Client: The target is a cyclic nucleotide-binding domain-containing protein from Verrucomicrobiota: MPDPKVVLVRHPFFAGIDPSISETLAECAHEVSFPAGRFLAREGEPASGFLLLECGTVALELHRPGRMPIVLETLHEGELVGTSWVIPPYRWSCDVRALDPVRAIVVDARCLRGKSESDPKLGYELLKRFLPLFVQRLEAVRLQLLDVYGETPT

The starting minibinder is: PRINLDDYSIEQVARLWRRMTDPETGREVLRLLAEAMINNDEDLFARLLELAEDDDDFLRYLQ

Here is the predicted structure of the unmutated complex.
Amino acid sequence: MPDPKVVLVRHPFFAGIDPSISETLAECAHEVSFPAGRFLAREGEPASGFLLLECGTVALELHRPGRMPIVLETLHEGELVGTSWVIPPYRWSCDVRALDPVRAIVVDARCLRGKSESDPKLGYELLKRFLPLFVQRLEAVRLQLLDVYGETPT
Amino acid sequence: PRINLDDYSIEQVARLWRRMTDPETGREVLRLLAEAMINNDEDLFARLLELAEDDDDFLRYLQ
Repeated sequence: MPDPKVVLVRHPFFAGIDPSISETLAECAHEVSFPAGRFLAREGEPASGFLLLECGTVALELHRPGRMPIVLETLHEGELVGTSWVIPPYRWSCDVRALDPVRAIVVDARCLRGKSESDPKLGYELLKRFLPLFVQRLEAVRLQLLDVYGETPT
Repeated sequence: PRINLDDYSIEQVARLWRRMTDPETGREVLRLLAEAMINNDEDLFARLLELAEDDDDFLRYLQ
């Protein structure tokens, strides 16, 4: 299995990160694998961290009793799964299911928060990367709302 | 001028991170930070930086 430090440095989400910070991240990280169809996380479960996809595709799904789930989004190699660990109450807001075989690096949230309290440089690097991700996702929702209100409802 | 985190000290930005991950205030801090970034609201961003240094003021602002 690849060294988490090597994977973290090469992952697009952490591109350009200082090697000392990547070593710190690696202390909170380990590789995981999921076969196709397996749930990486279930809605309402504690969001103990996030995943950096190395290989494979996941679906973000809303569970519906007695019905097929609604697929909200698919995420692929090079993308980050899970921002719920940052925002209280730190629980997954949807199911995460492997659509094909997945390899990923899991970064433990409690470990990372602890290290970021004692290392301001880590907190700085995390905010620099996570804040734009949240902004990007919020902007996408705003554009969807404008599309609905600016164009006649279907 | 667009808000750029590189223009601020490591300590300032790290304090915002700690507030964003705080169980009691993190959700509202993130919302306000994202709003400041989306709208390029430099006054809001600067205010959040100041408030991150003082727990009592921060809680009052979020009320």

Consultant: All structures and outcomes here are model predictions, untested by experiment.

Client: What do Ile10Pro in binder helix 1 and Ile38Glu in helix 2 do?

Consultant: They give a large predicted loss. Pro10 keeps target Tyr124 but loses Pro120 and Lys121. Glu38 trades hydrophobic contact with target Val135 and Leu138 for a salt bridge to Arg142, close to negatively charged Glu139. Neither mutation can be blamed alone.

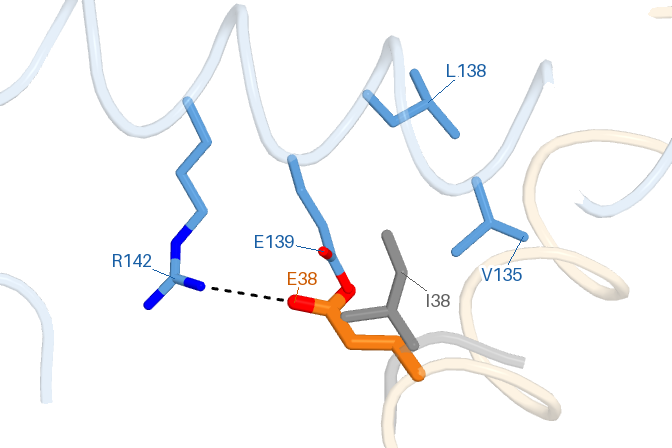
Ile38Glu, with the old side chain gray, the new orange, and target Val135, Leu138, Glu139 and Arg142 blue. These views use one predicted model apiece and draw its polar contacts as dashes; the text counts only contacts that most of the models share.

Client: And Leu5Gln in a loop, with Gly26Leu, Leu30Trp and Asn39Gly in helix 2?

Consultant: The modelled interface deteriorates sharply. In the parent, Leu5 meets target Leu127 and Lys128, and Leu30 meets target Ile87 and Phe134. Added polarity or bulk might disrupt these patches, but the variant cannot be placed reliably.

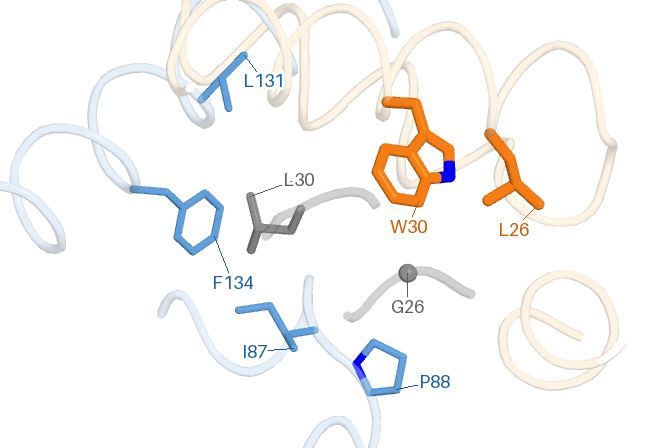
Leu30Trp and Gly26Leu overlaid on the parent's pose, near target Ile87 and Phe134.

Client: What about Ile10Glu, Leu16Ile, Asp22Asn and Met37Phe?

Consultant: This variant underperforms in silico. Glu10 loses target Pro120, Phe37 loses target Val135, and binder Trp17 and Ile38 also shed contacts. Positions 16 and 22 keep their partners, so thinner packing elsewhere may be responsible.

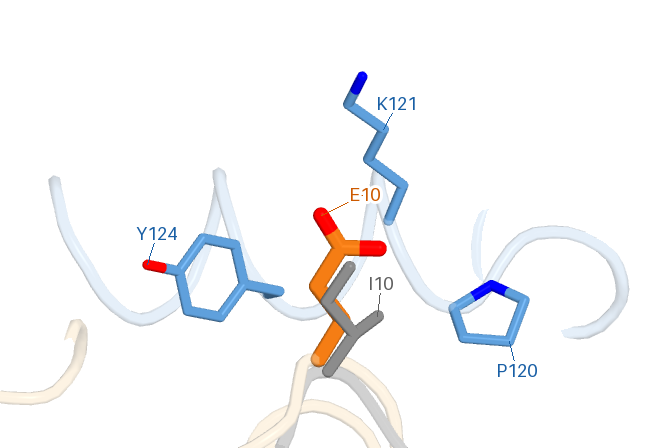
Ile10Glu beside target Pro120, Lys121 and Tyr124.

Client: Leu5Ile, Met20Leu, Asp22Asn and Glu42Pro?

Consultant: Predicted binding is essentially unchanged. Ile5 and Leu20 both leave target Leu127, reaching Tyr124 and Val86 instead, perhaps an even hydrophobic exchange. Binder Asn22 and Pro42 make little or no contact.

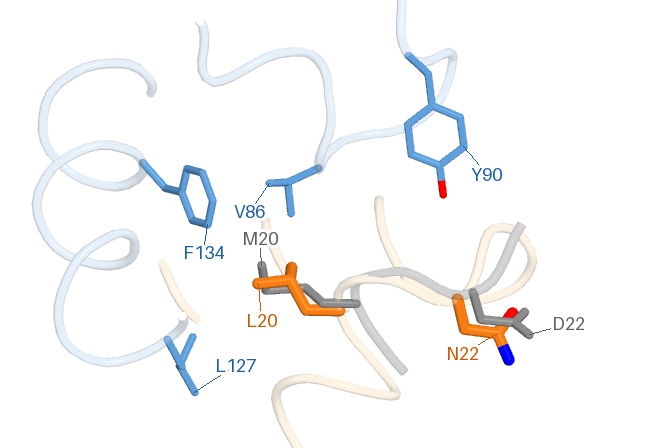
Met20Leu and Asp22Asn with target Val86, Tyr90, Leu127 and Phe134.

Client: How about Ile10Pro, Met20Leu and Thr21Ile in helix 1, plus Leu30Tyr?

Consultant: The modelled interface improves, and this becomes the parent. Leu20 nestles against target Val86, Ile87 and Phe134, and Tyr30 covers the latter two, as leucine did. Ile21 gives up a backbone hydrogen bond to target Tyr90 but lies along Arg113 and Glu117. Better filling of the hydrophobic patch is plausible, though the mutations share the credit.

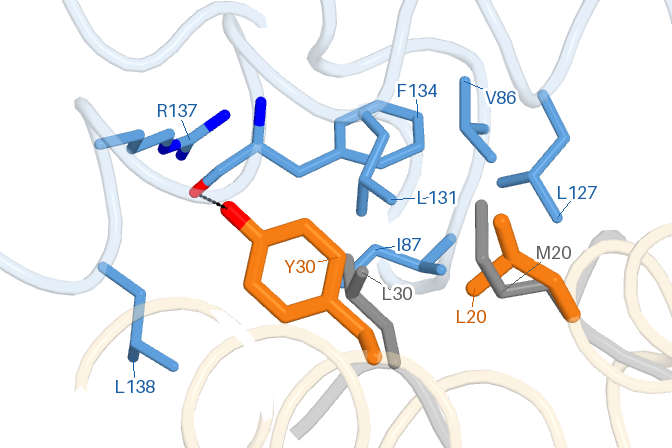
Met20Leu and Leu30Tyr with target Val86, Ile87 and Phe134.

Client: What follows from Asp6Ile in the loop and Trp17Leu in helix 1?

Consultant: A large predicted loss, with no dependable binding pose. The parent's Asp6 hydrogen-bonds to target Tyr124 and pairs with Lys128. Its Trp17 fits among target Trp85, Gly123, Leu126 and Leu127 and hydrogen-bonds to Ser116. Aliphatic side chains cannot make those polar bonds, and leucine fills less space.

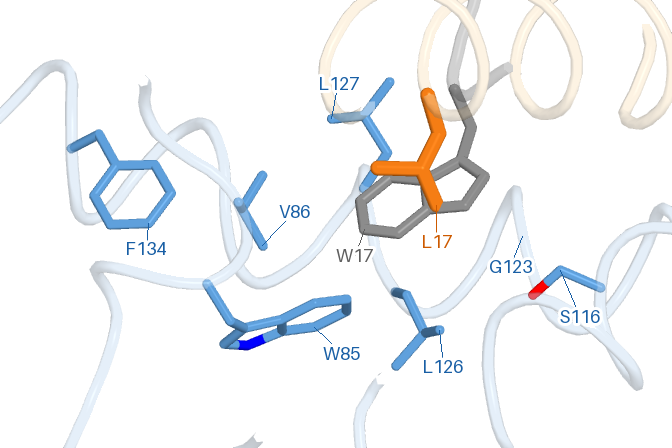
Trp17Leu among target Trp85, Ser116, Leu126 and Leu127.

Client: And Ala34Val in helix 2 with Leu62Val in helix 4?

Consultant: The pair outperforms in silico and is carried forward. Ala34 rested on target Leu138, whereas Val34 only grazes it and Phe134. Position 62 makes no lasting contact. Binder Arg18 gains a hydrogen bond to the backbone of target Glu117, but the mutated residues' own contacts don't explain the gain.

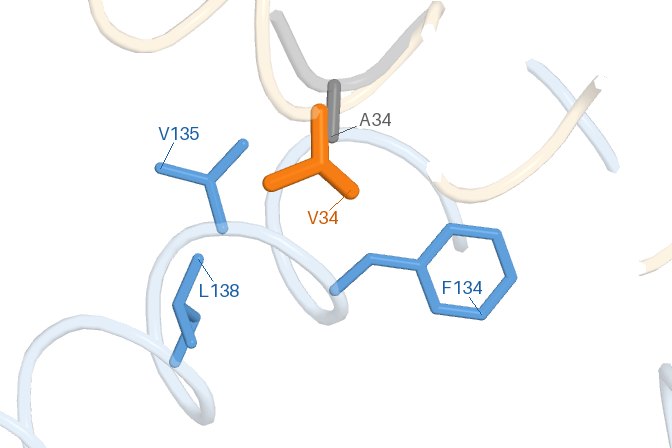
Ala34Val near target Phe134, Val135 and Leu138.

Client: Met37Val with Ile38Glu?

Consultant: The variant matches the parent in silico. Val37 retains target Leu131 and Val135. Glu38 leaves target Leu138, possibly compensating through Val135 and a salt bridge to Arg142.

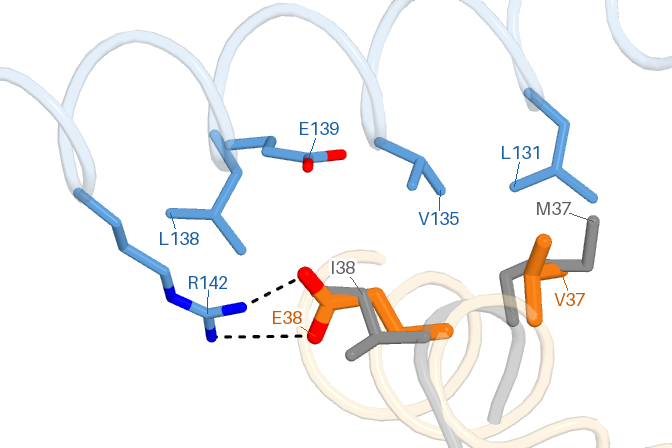
Ile38Glu and Met37Val with target Leu131, Val135, Leu138 and Arg142.

Client: What about Pro10Leu, Ala14Met, Trp17Asn and Val34Trp?

Consultant: They are predicted to impair binding severely, and the pose is uncertain. Losing the binder's Trp17 ring is again a suspect, although bulky replacements for Ala14, beside target Pro120, and for Val34 could also crowd the interface.

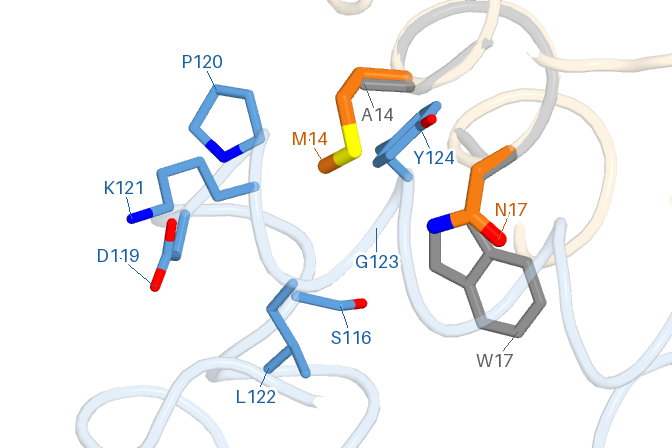
Trp17Asn and Ala14Met overlaid on the parent's pose, near target Ser116, Pro120 and Gly123.

Client: Gly26His, Tyr30Ile, Val34Leu and Ile38Leu, all in helix 2?

Consultant: The modelled interface deteriorates greatly. His26 reaches target Pro88 and Leu34 settles on target Phe134 and Leu138. However, binder positions 20 and 30 both lose Phe134, and Leu38 shifts from target Leu138 to Glu139. The new packing apparently cannot replace the old.

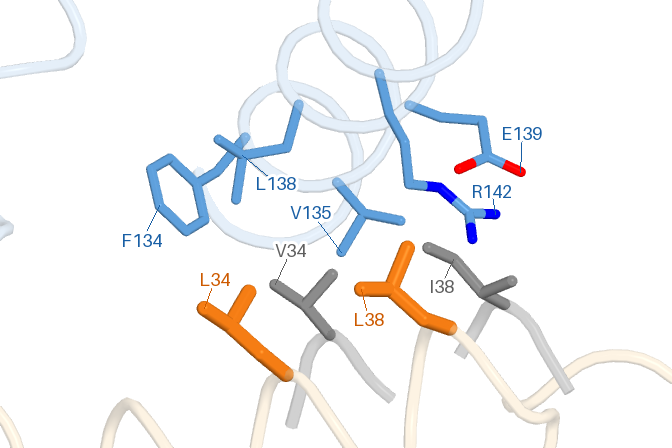
Val34Leu and Ile38Leu with target Phe134, Leu138 and Glu139.

Client: How do Pro10Val, Ile21Ala, Arg27Lys and Phe45Tyr fare?

Consultant: They underperform badly in silico. Val10 regains target Pro120 and Lys121, but little Ala21 loses target Arg113 and Glu117, despite a backbone bond to Tyr90. Lys27 lacks arginine's hydrogen bond to the target's Pro88 backbone, and binder Arg18 releases Glu117. These losses probably add up, while binder position 45 stays marginal.

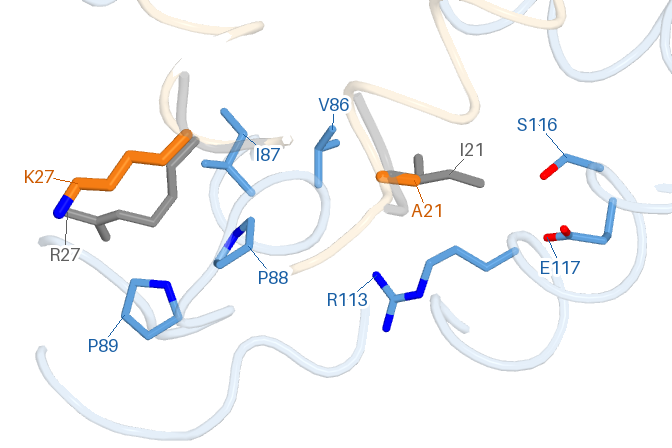
Ile21Ala and Arg27Lys with target Pro88, Arg113 and Glu117.

Client: Asn4Asp and Ala14Gly?

Consultant: There is no clear predicted change. Loop position 4 has no stable target partner. Without alanine's methyl against target Pro120, Gly14 merely brushes Pro120, Gly123 and Tyr124.

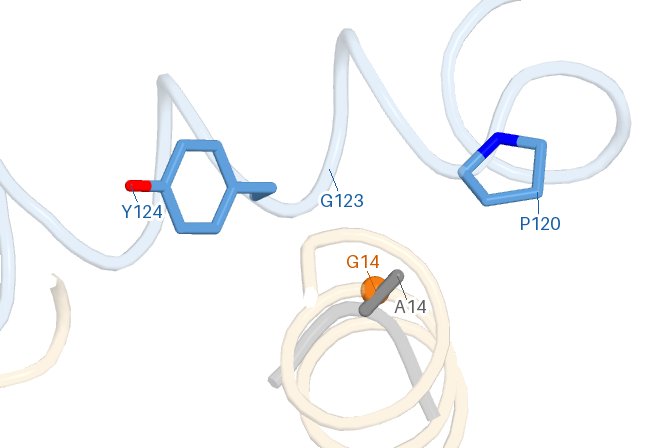
Ala14Gly beside target Pro120, Gly123 and Tyr124.

Client: And Ala14Gly with Ile38Glu?

Consultant: The modelled interface holds level. Gly14 again makes only light contact, while Glu38 exchanges target Leu138 for a salt bridge to Arg142. Repulsion from nearby Glu139 may offset that attraction.

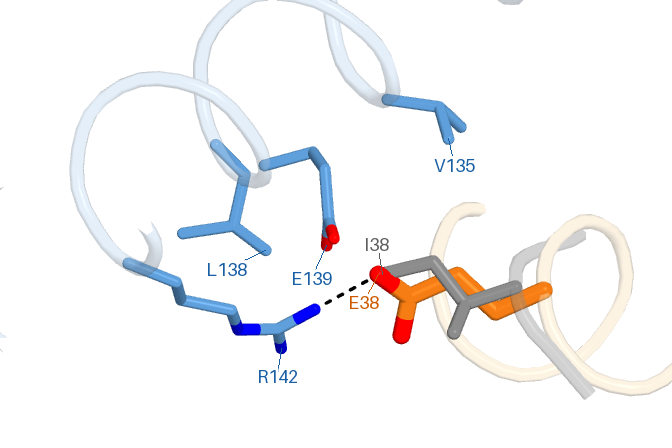
Ile38Glu near target Leu138, Glu139 and Arg142.

Client: Ala14Gly with Phe58Met in helix 4?

Consultant: This is also neutral in silico. Position 58 stays off the interface, and binder Leu33 picks up target Leu127. Gly14 behaves as before, suggesting the methyl is dispensable.

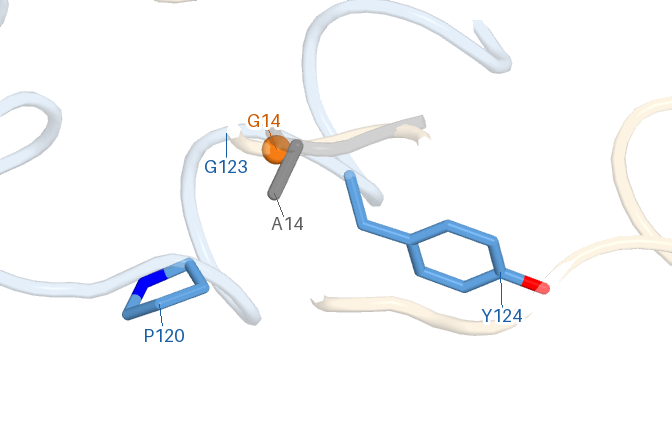
Ala14Gly with target Pro120, Gly123 and Tyr124.

Client: What do Arg18Asn and Met37Phe do?

Consultant: Predicted binding stays about the same. The shorter Asn18 loses the backbone bond to target Glu117, while Phe37 adds target Pro132 to Leu131 and Val135. Either the effects cancel or that bond matters little.

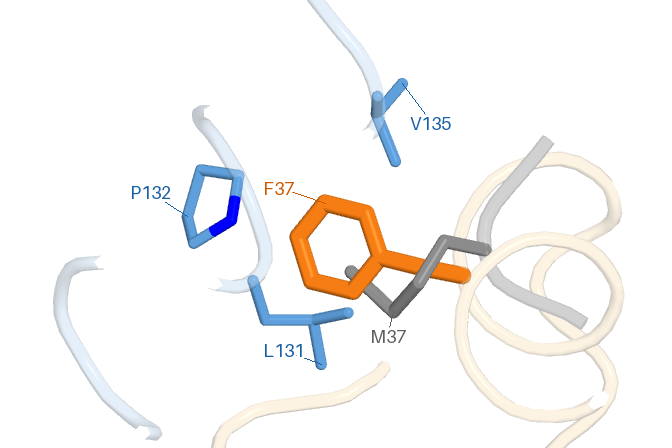
Met37Phe beside target Leu131, Pro132 and Val135.

Client: And Tyr30Ala with Ala46Glu in helix 3?

Consultant: They bring a predicted loss. Ala30 touches target Ile87 and Pro88 but no longer reaches Phe134, although binder Val34 now leans on it. Position 46 has no regular contact, making the missing ring the likelier cause.

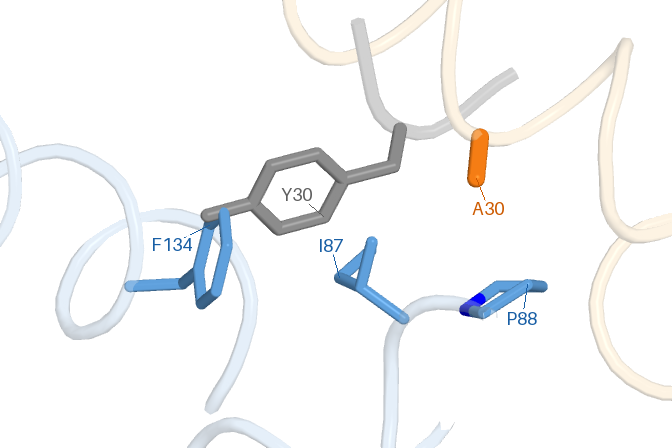
Tyr30Ala with target Ile87, Pro88 and Phe134.

Client: Which design is best overall?

Consultant: The one combining Ile10Pro, Met20Leu, Thr21Ile, Leu30Tyr, Ala34Val and Leu62Val, which far outperforms the start in silico: PRINLDDYSPEQVARLWRRLIDPETGREVYRLLVEAMINNDEDLFARLLELAEDDDDFLRYVQ

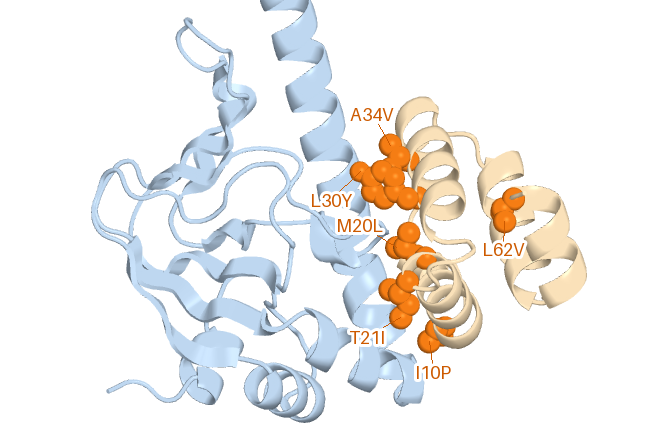
The final complex, with the target pale blue, the binder pale orange and mutated side chains as orange spheres.

Client: So what does this target want from a binder?

Consultant: The predictions favor a hydrophobic face spanning two helices. It places Trp17 between target Trp85 and Leu127, Leu20 and Tyr30 around target Phe134, Ile21 along target Arg113 and Glu117, and a nonpolar residue 37 on target Leu131. At the edges, they favor keeping Leu5 and acidic Asp6 by target Lys128, and Arg27 bonded to the target's Pro88 backbone.

Binder positions 14, 18, 37 and 38 tolerate some substitutions, depending on their companions. The predictions discourage replacing Trp17, shrinking positions 21 or 30 to alanine, and adding several bulky residues to helix 2, though each lesson rests on mutations made in combination.